The target was a hemerythrin-like domain-containing protein from Pseudomonadota.

Target sequence: MLRALEDRINRIEAAISAGEALINGPLPTGAELAKRALEAGLMVGAYQLHVQREFFDRYATHPDPEVRDTAEALRRECSALRGQLHGSVRKTAAEAPDPNHFARTARLYNAAFRSHFGKVRALVARVEGQPG

Starting nanobody, numbered sequentially along the chain: QVQLQESGGGLVQAGGSLRLSCAASGSLYIILAMGWYRQAPGKQRELVAAIALDGRIKYANSVKGRFTISRDNAANTVYLQMNSLKPEDTAVYYCNVKILGDDDRRYDYWGQGTQVTVSS

All structures and substitution effects described here were computed rather than measured.

## Variant 1: I30P

The I30P variant's affinity was estimated to be lower than that of the starting nanobody, which remained the template, the design on which new substitutions were made. In the binder's CDR1 loop, I30 had nestled against target L108 and Y109, but the proline version could not be placed reliably on the target. Proline has less hydrophobic reach and restricts the backbone, either of which may have spoiled the fit.

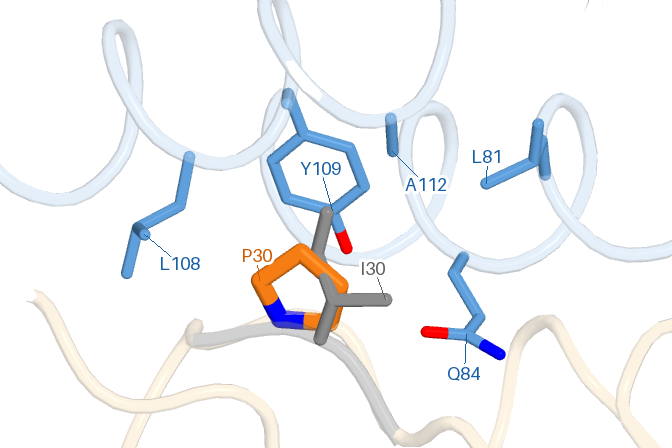
I30P, with the old side chain in gray, the new one in orange, and target L81, Q84, L108, Y109 and A112 in blue. These views use one predicted model apiece and draw its polar contacts as dashes; a bond that most other predictions lack is treated as absent in the text.

## Variant 2: G26S/I30V

In the G26S/I30V variant, predicted recognition of the target was poorer. G26 in CDR1 had only grazed target K91, while I30 had rested against target L108 and Y109. No dependable binding arrangement emerged for the variant. Serine limits glycine's backbone freedom and valine is one carbon smaller than isoleucine, so either substitution could have been responsible.

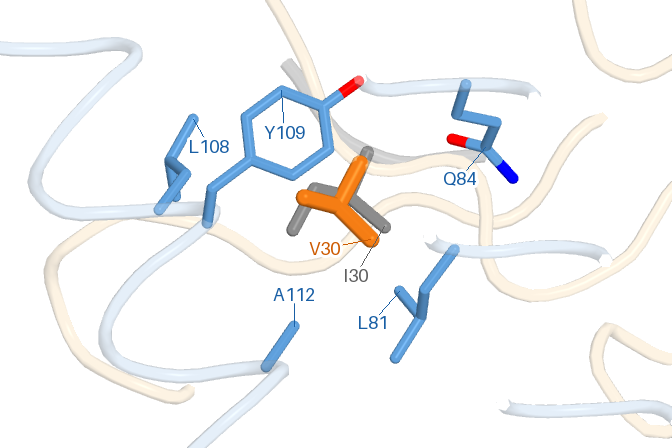
I30V beside target L81, L108 and Y109.

## Variant 3: Y29E/L100M

With Y29E/L100M in place, the nanobody was expected to bind less well. Y29 in CDR1 had lain against target H101, T105 and L108 and hydrogen-bonded to target R104, while L100 in CDR3 had also met L108. The variant's position on the target was uncertain. Trading a broad aromatic ring for a charged group may have cost packing, though the methionine could also have contributed.

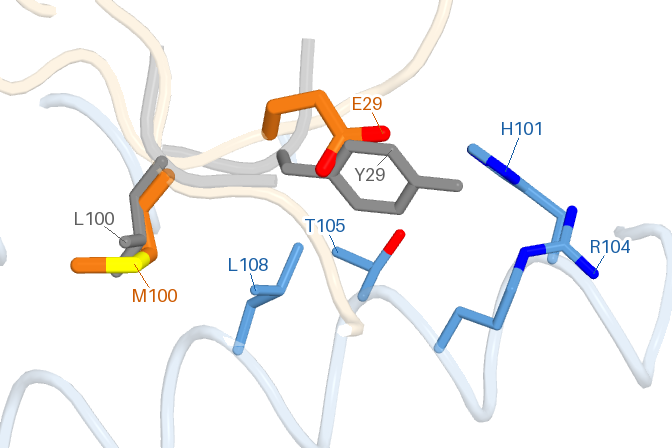
Y29E/L100M with target H101, R104, T105 and L108.

## Variant 4: G26E/Y29E

Incorporating G26E/Y29E was predicted to reduce affinity. Both CDR1 positions had been near positive target residues, K91 and R104 respectively, yet the glutamates yielded no trustworthy complex. Y29E had now appeared in two weaker variants, which cast suspicion on it without isolating its effect.

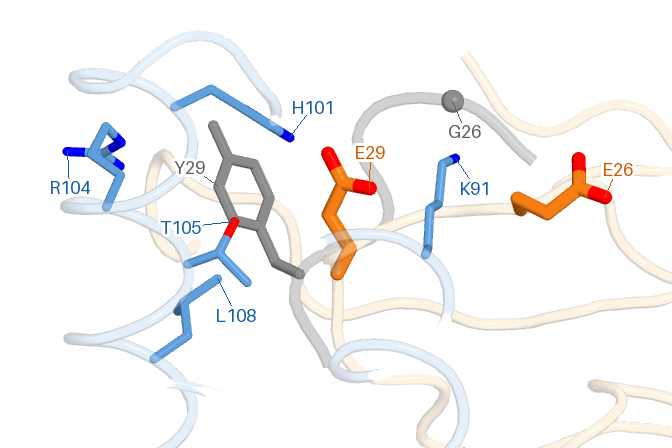
G26E/Y29E with target K91, H101, R104, T105 and L108.

## Variant 5: D54N/R106K

Following D54N/R106K, the modelled complex was more stable, and this variant became the template. In CDR2, D54 had only brushed target A73, R76 and E77, whereas N54 settled against A73. Binder position 106 in CDR3 made no consistent target contact as either arginine or lysine. Elsewhere, binder Y29 lost its packing against target H101.

Asparagine keeps roughly the shape of aspartate without its negative charge, which may have suited a spot near target E77. This variant alone could not divide the credit between the two substitutions.

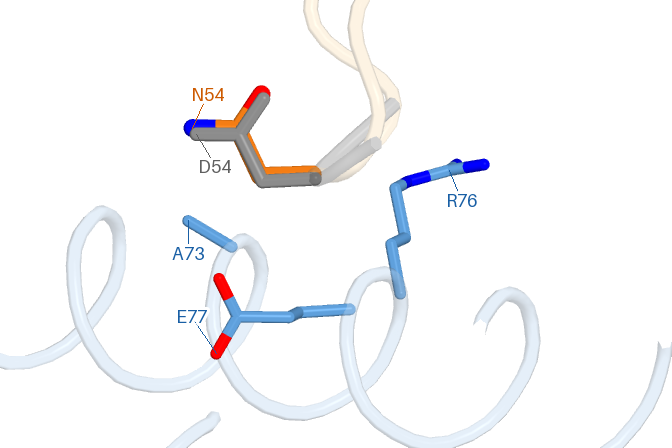
D54N beside target A73, R76 and E77.

## Variant 6: I31F

Engineered into the new template, I31F greatly loosened predicted binding. I31 in CDR1 had hydrogen-bonded to target Q84 through its backbone, and the variant found no convincing placement. Phenylalanine has the same backbone atoms, but its larger ring may have pushed the loop out of position. A backbone contact can still depend on the side chain attached to it.

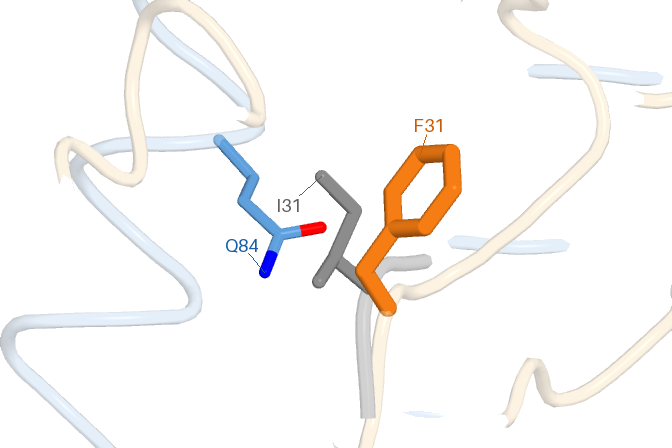
I31F next to target Q84.

## Variant 7: N54S

The N54S variant's affinity was estimated to be far lower than the template's. Where N54 had sat against target A73, the shorter serine only skimmed A73, R76 and E77. Serine is also neutral, so the absence of charge was apparently not enough here. Asparagine's reach or its amide group probably mattered too.

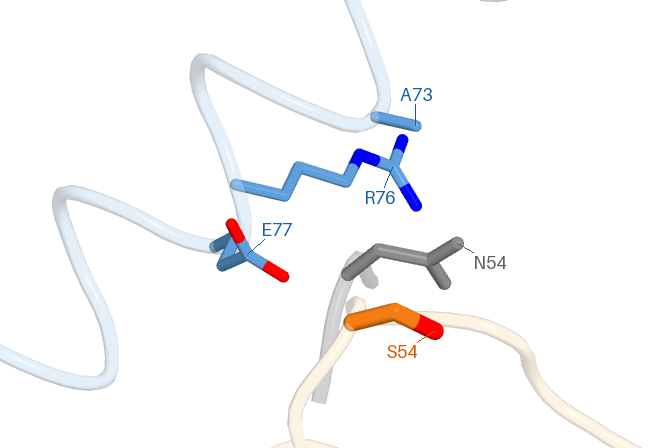
N54S with target A73, R76 and E77.

## Variant 8: N54D

In the N54D variant, computed recognition of the target was poorer. Aspartate kept the packing against target A73, so the contacts did not explain the drop, although repulsion from nearby target E77 was a plausible cause. Because binder K106 stayed in place, this reversal isolated position 54 and supported a benefit from asparagine itself.

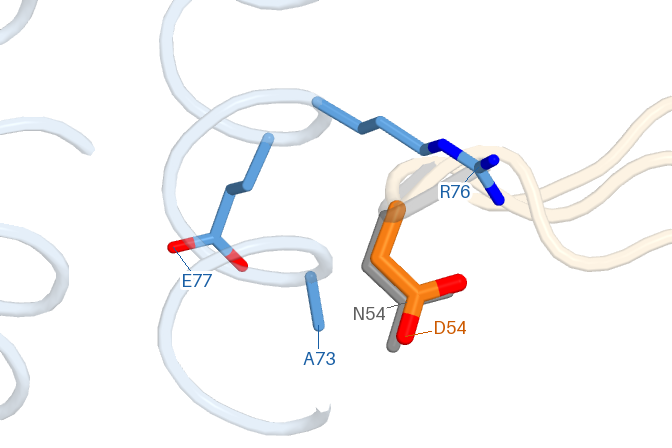
N54D with target A73, R76 and E77.

## Variant 9: S27Q/N54Y

With S27Q/N54Y in place, the nanobody was expected to bind much more weakly. In the template, S27 in CDR1 had hydrogen-bonded to target H101, and N54 had leaned on target A73. The variant could not be positioned with confidence. Both substitutions enlarged a small polar side chain, so crowding at either site was possible.

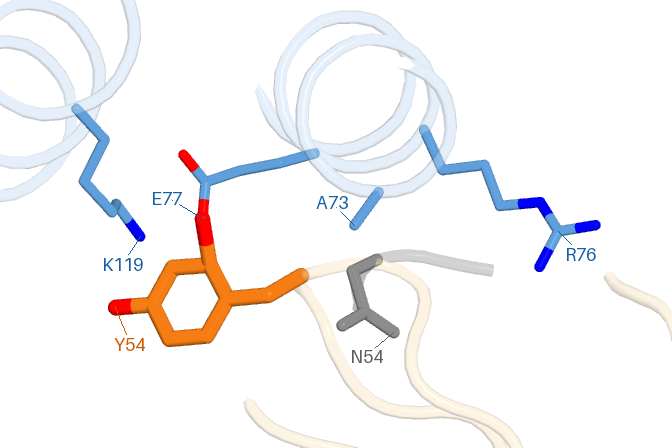
N54Y among target A73, R76, E77 and K119.

## Variant 10: I30Y/G101R

Incorporating I30Y/G101R was predicted to reduce affinity sharply. In this template, I30 had fitted against target L81, L108 and Y109, while the binder's G101 in CDR3 had lightly touched L108. No reliable complex emerged. Tyrosine may have been too bulky for that hydrophobic patch, or arginine may have sat poorly where the loop had used a flexible glycine.

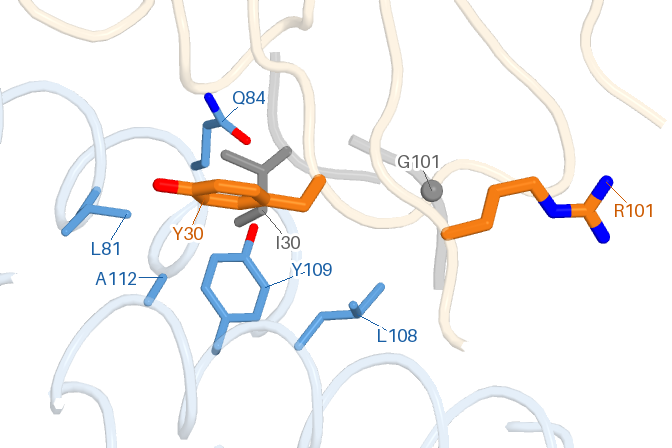
I30Y/G101R with target L81, Q84, L108, Y109 and A112.

## Variant 11: I31P/L53P

Following I31P/L53P, the complex was predicted to be far less stable. I31 had supplied the backbone hydrogen bond to target Q84, and L53 in CDR2 had covered target E77, A80 and L81. How the variant would sit was unclear. Proline lacks a backbone NH and constrains loop shape, so either substitution could have distorted a contact loop.

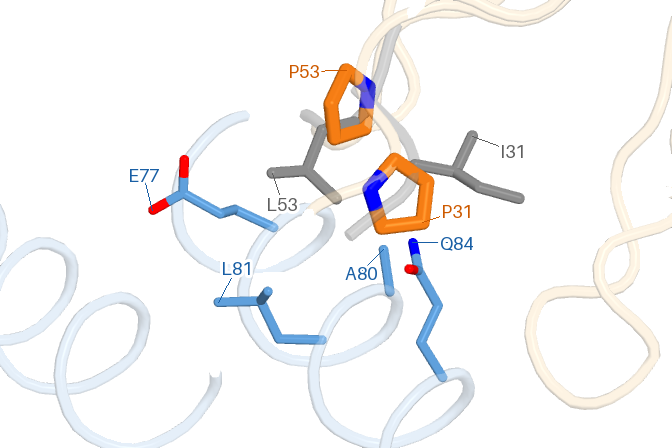
I31P/L53P superimposed on the template's pose, with target E77, A80, L81 and Q84.

## Variant 12: G55Q/D102G

Introduced into the template, G55Q/D102G loosened modelled binding. D102 in CDR3 had packed against target R104 and formed a salt bridge with it, whereas glycine made only glancing contact with target R104 and L108. In CDR2, Q55 pressed against target R76, which G55 had hardly reached. Binder L28 also gained packing against target S88 and a backbone hydrogen bond to target T105.

The lost salt bridge may have outweighed these gains, although neither substitution was tested alone.

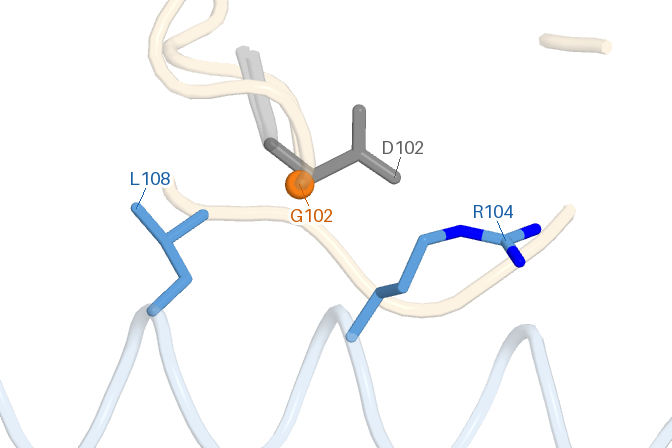
D102G beside target R104 and L108.

## Variant 13: L28E

The L28E variant's affinity was estimated to be close to the template's, and the substitution was not carried forward. L28 in CDR1 had rested on target H101. Glutamate kept that contact, added a hydrogen bond to it, and reached target R104 with both packing and a salt bridge. The binder's framework residue N73 also gained contact with target Q84.

The extra contacts brought no clear predicted benefit, perhaps because the cost of stripping water from a charged group offset them.

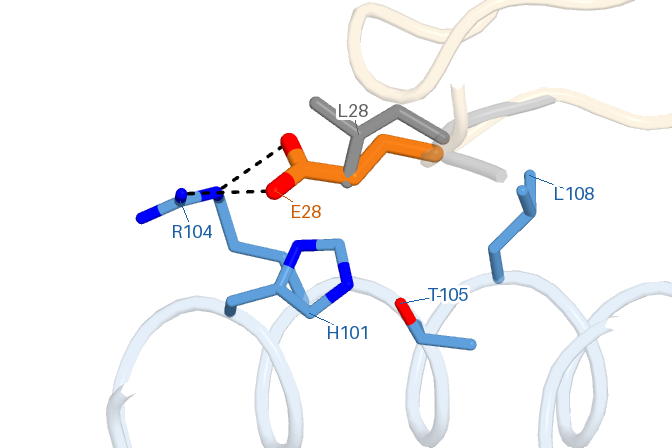
L28E with target H101, R104, T105 and L108.

## Variant 14: Y29W/L53P

In the Y29W/L53P variant, predicted recognition was much poorer. Y29 had only fringe contacts with target Q84, L108 and Y109 in this template, while L53 had lain against target E77, A80 and L81. The variant had no well-defined placement. Both variants containing L53P had fared very badly, consistent with a need for the leucine, but each carried a second substitution.

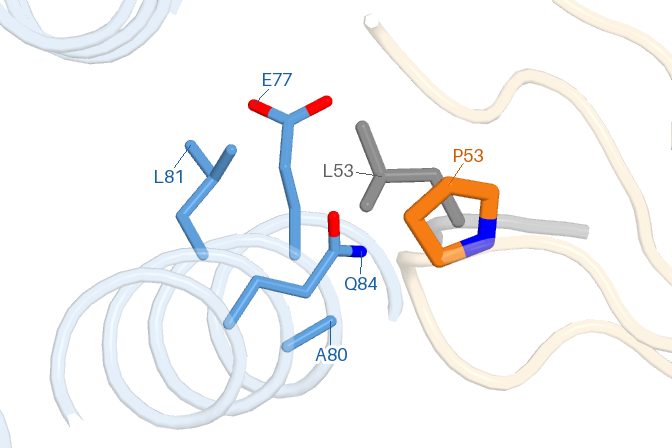
L53P overlaid on the template's pose, with target E77, A80, L81 and Q84.

## Variant 15: N54D/D102E

With N54D/D102E in place, the nanobody was expected to bind far less well. D54 still met target A73, and E102 kept the packing and salt bridge with target R104 while adding contact with target L108. These contacts did not account for the loss. N54D alone had been less damaging, which suggested that the longer glutamate carried a cost of its own.

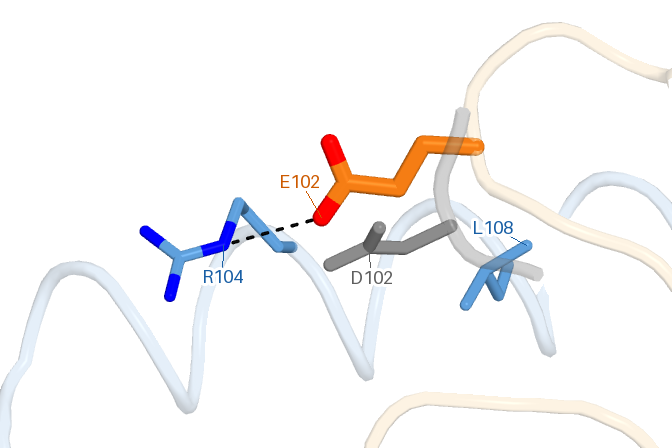
D102E beside target R104 and L108.

## Variant 16: Y29I/L100Y

Incorporating Y29I/L100Y was predicted to cause a large fall in affinity. I29 grazed target Q84, L108 and Y109, just as the tyrosine had, and Y100 packed against target L108, which L100 had only brushed in this template. The contacts offered no explanation. One or both original residues may have helped support the shape of their loops.

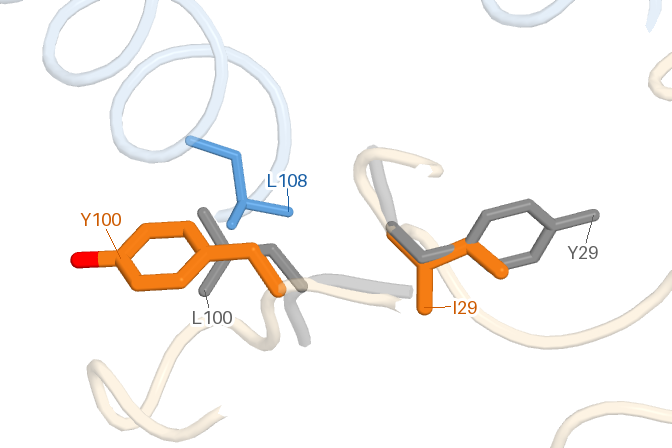
Y29I/L100Y near target L108.

## Variant 17: D104R

Following D104R, the modelled complex was more stable, and this variant became the template. The binder's D104 in CDR3 had made no lasting target contact, and the arginine replacing it only just reached target A111. So slight a contact hardly explained the gain. Reversing the charge may instead have altered the loop's conformation or its longer-range electrostatics.

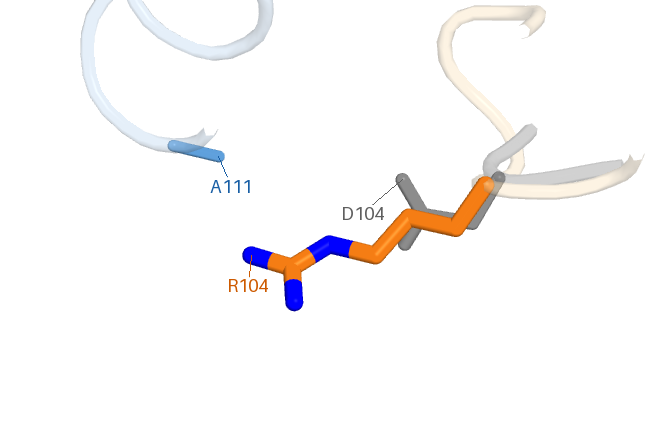
The binder's D104R substitution near target A111.

## Variant 18: I30T

Engineered into the updated template, I30T greatly weakened predicted binding. I30 had packed against target L81, L108 and Y109, and the threonine version gave no credible binding arrangement. Threonine is branched like isoleucine but smaller and polar, probably a poor match for this largely hydrophobic patch.

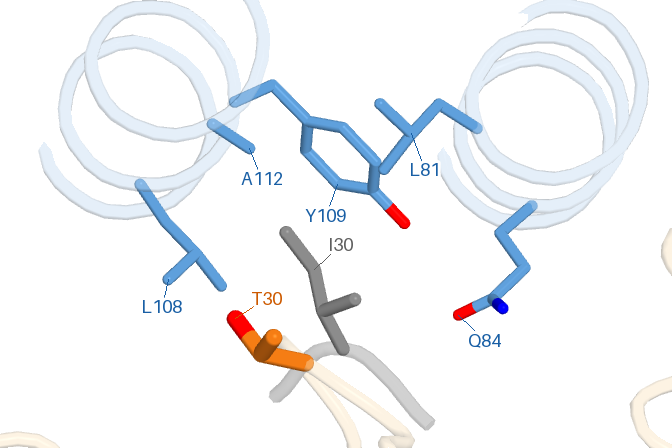
I30T laid onto the template's pose, with target L81, Q84, L108, Y109 and A112.

## The final design and what the target wants

The best design was variant 17, carrying D54N/D104R/R106K. Its predicted binding was far better than the starting nanobody's, though confidence in the modelled interface was only moderate.

Final sequence: QVQLQESGGGLVQAGGSLRLSCAASGSLYIILAMGWYRQAPGKQRELVAAIALNGRIKYANSVKGRFTISRDNAANTVYLQMNSLKPEDTAVYYCNVKILGDDRRKYDYWGQGTQVTVSS

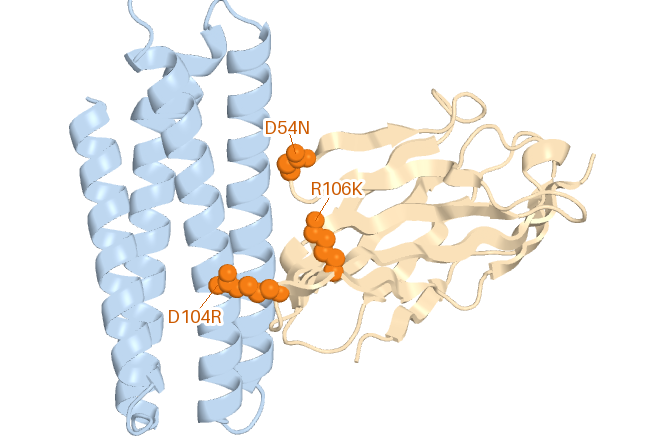
The final complex, with the target in pale blue, the binder in pale orange and the side chains changed by D54N/D104R/R106K as orange spheres.

The predictions favored a hydrophobic center against the target's helices. Binder I30 met target L81, L108 and Y109, and every variant that replaced it fared worse. Binder L53 lay against target E77 and L81, and binder L28 against target H101, R104 and T105, although glutamate had been tolerated at position 28.

Around that center, they favored compact side chains and backbone hydrogen bonds. Binder S27 bonded to target H101, and the backbones of binder G26 and I31 bonded to target K91 and Q84. Framework N73 rested on target A80 and G83. Asparagine was the best residue tried at binder position 54, against target A73, and aspartate appeared best at 102, forming the salt bridge to target R104. At the edge of the interface, the binder's own position 104 did better with arginine than aspartate.

The predictions argued against proline or threonine at binder position 30, phenylalanine at 31, and serine or aspartate at 54. Paired substitutions also cautioned, less directly, against prolines at 31 and 53 and against replacing Y29 or L100. Added contacts alone were a poor guide to stronger predicted binding.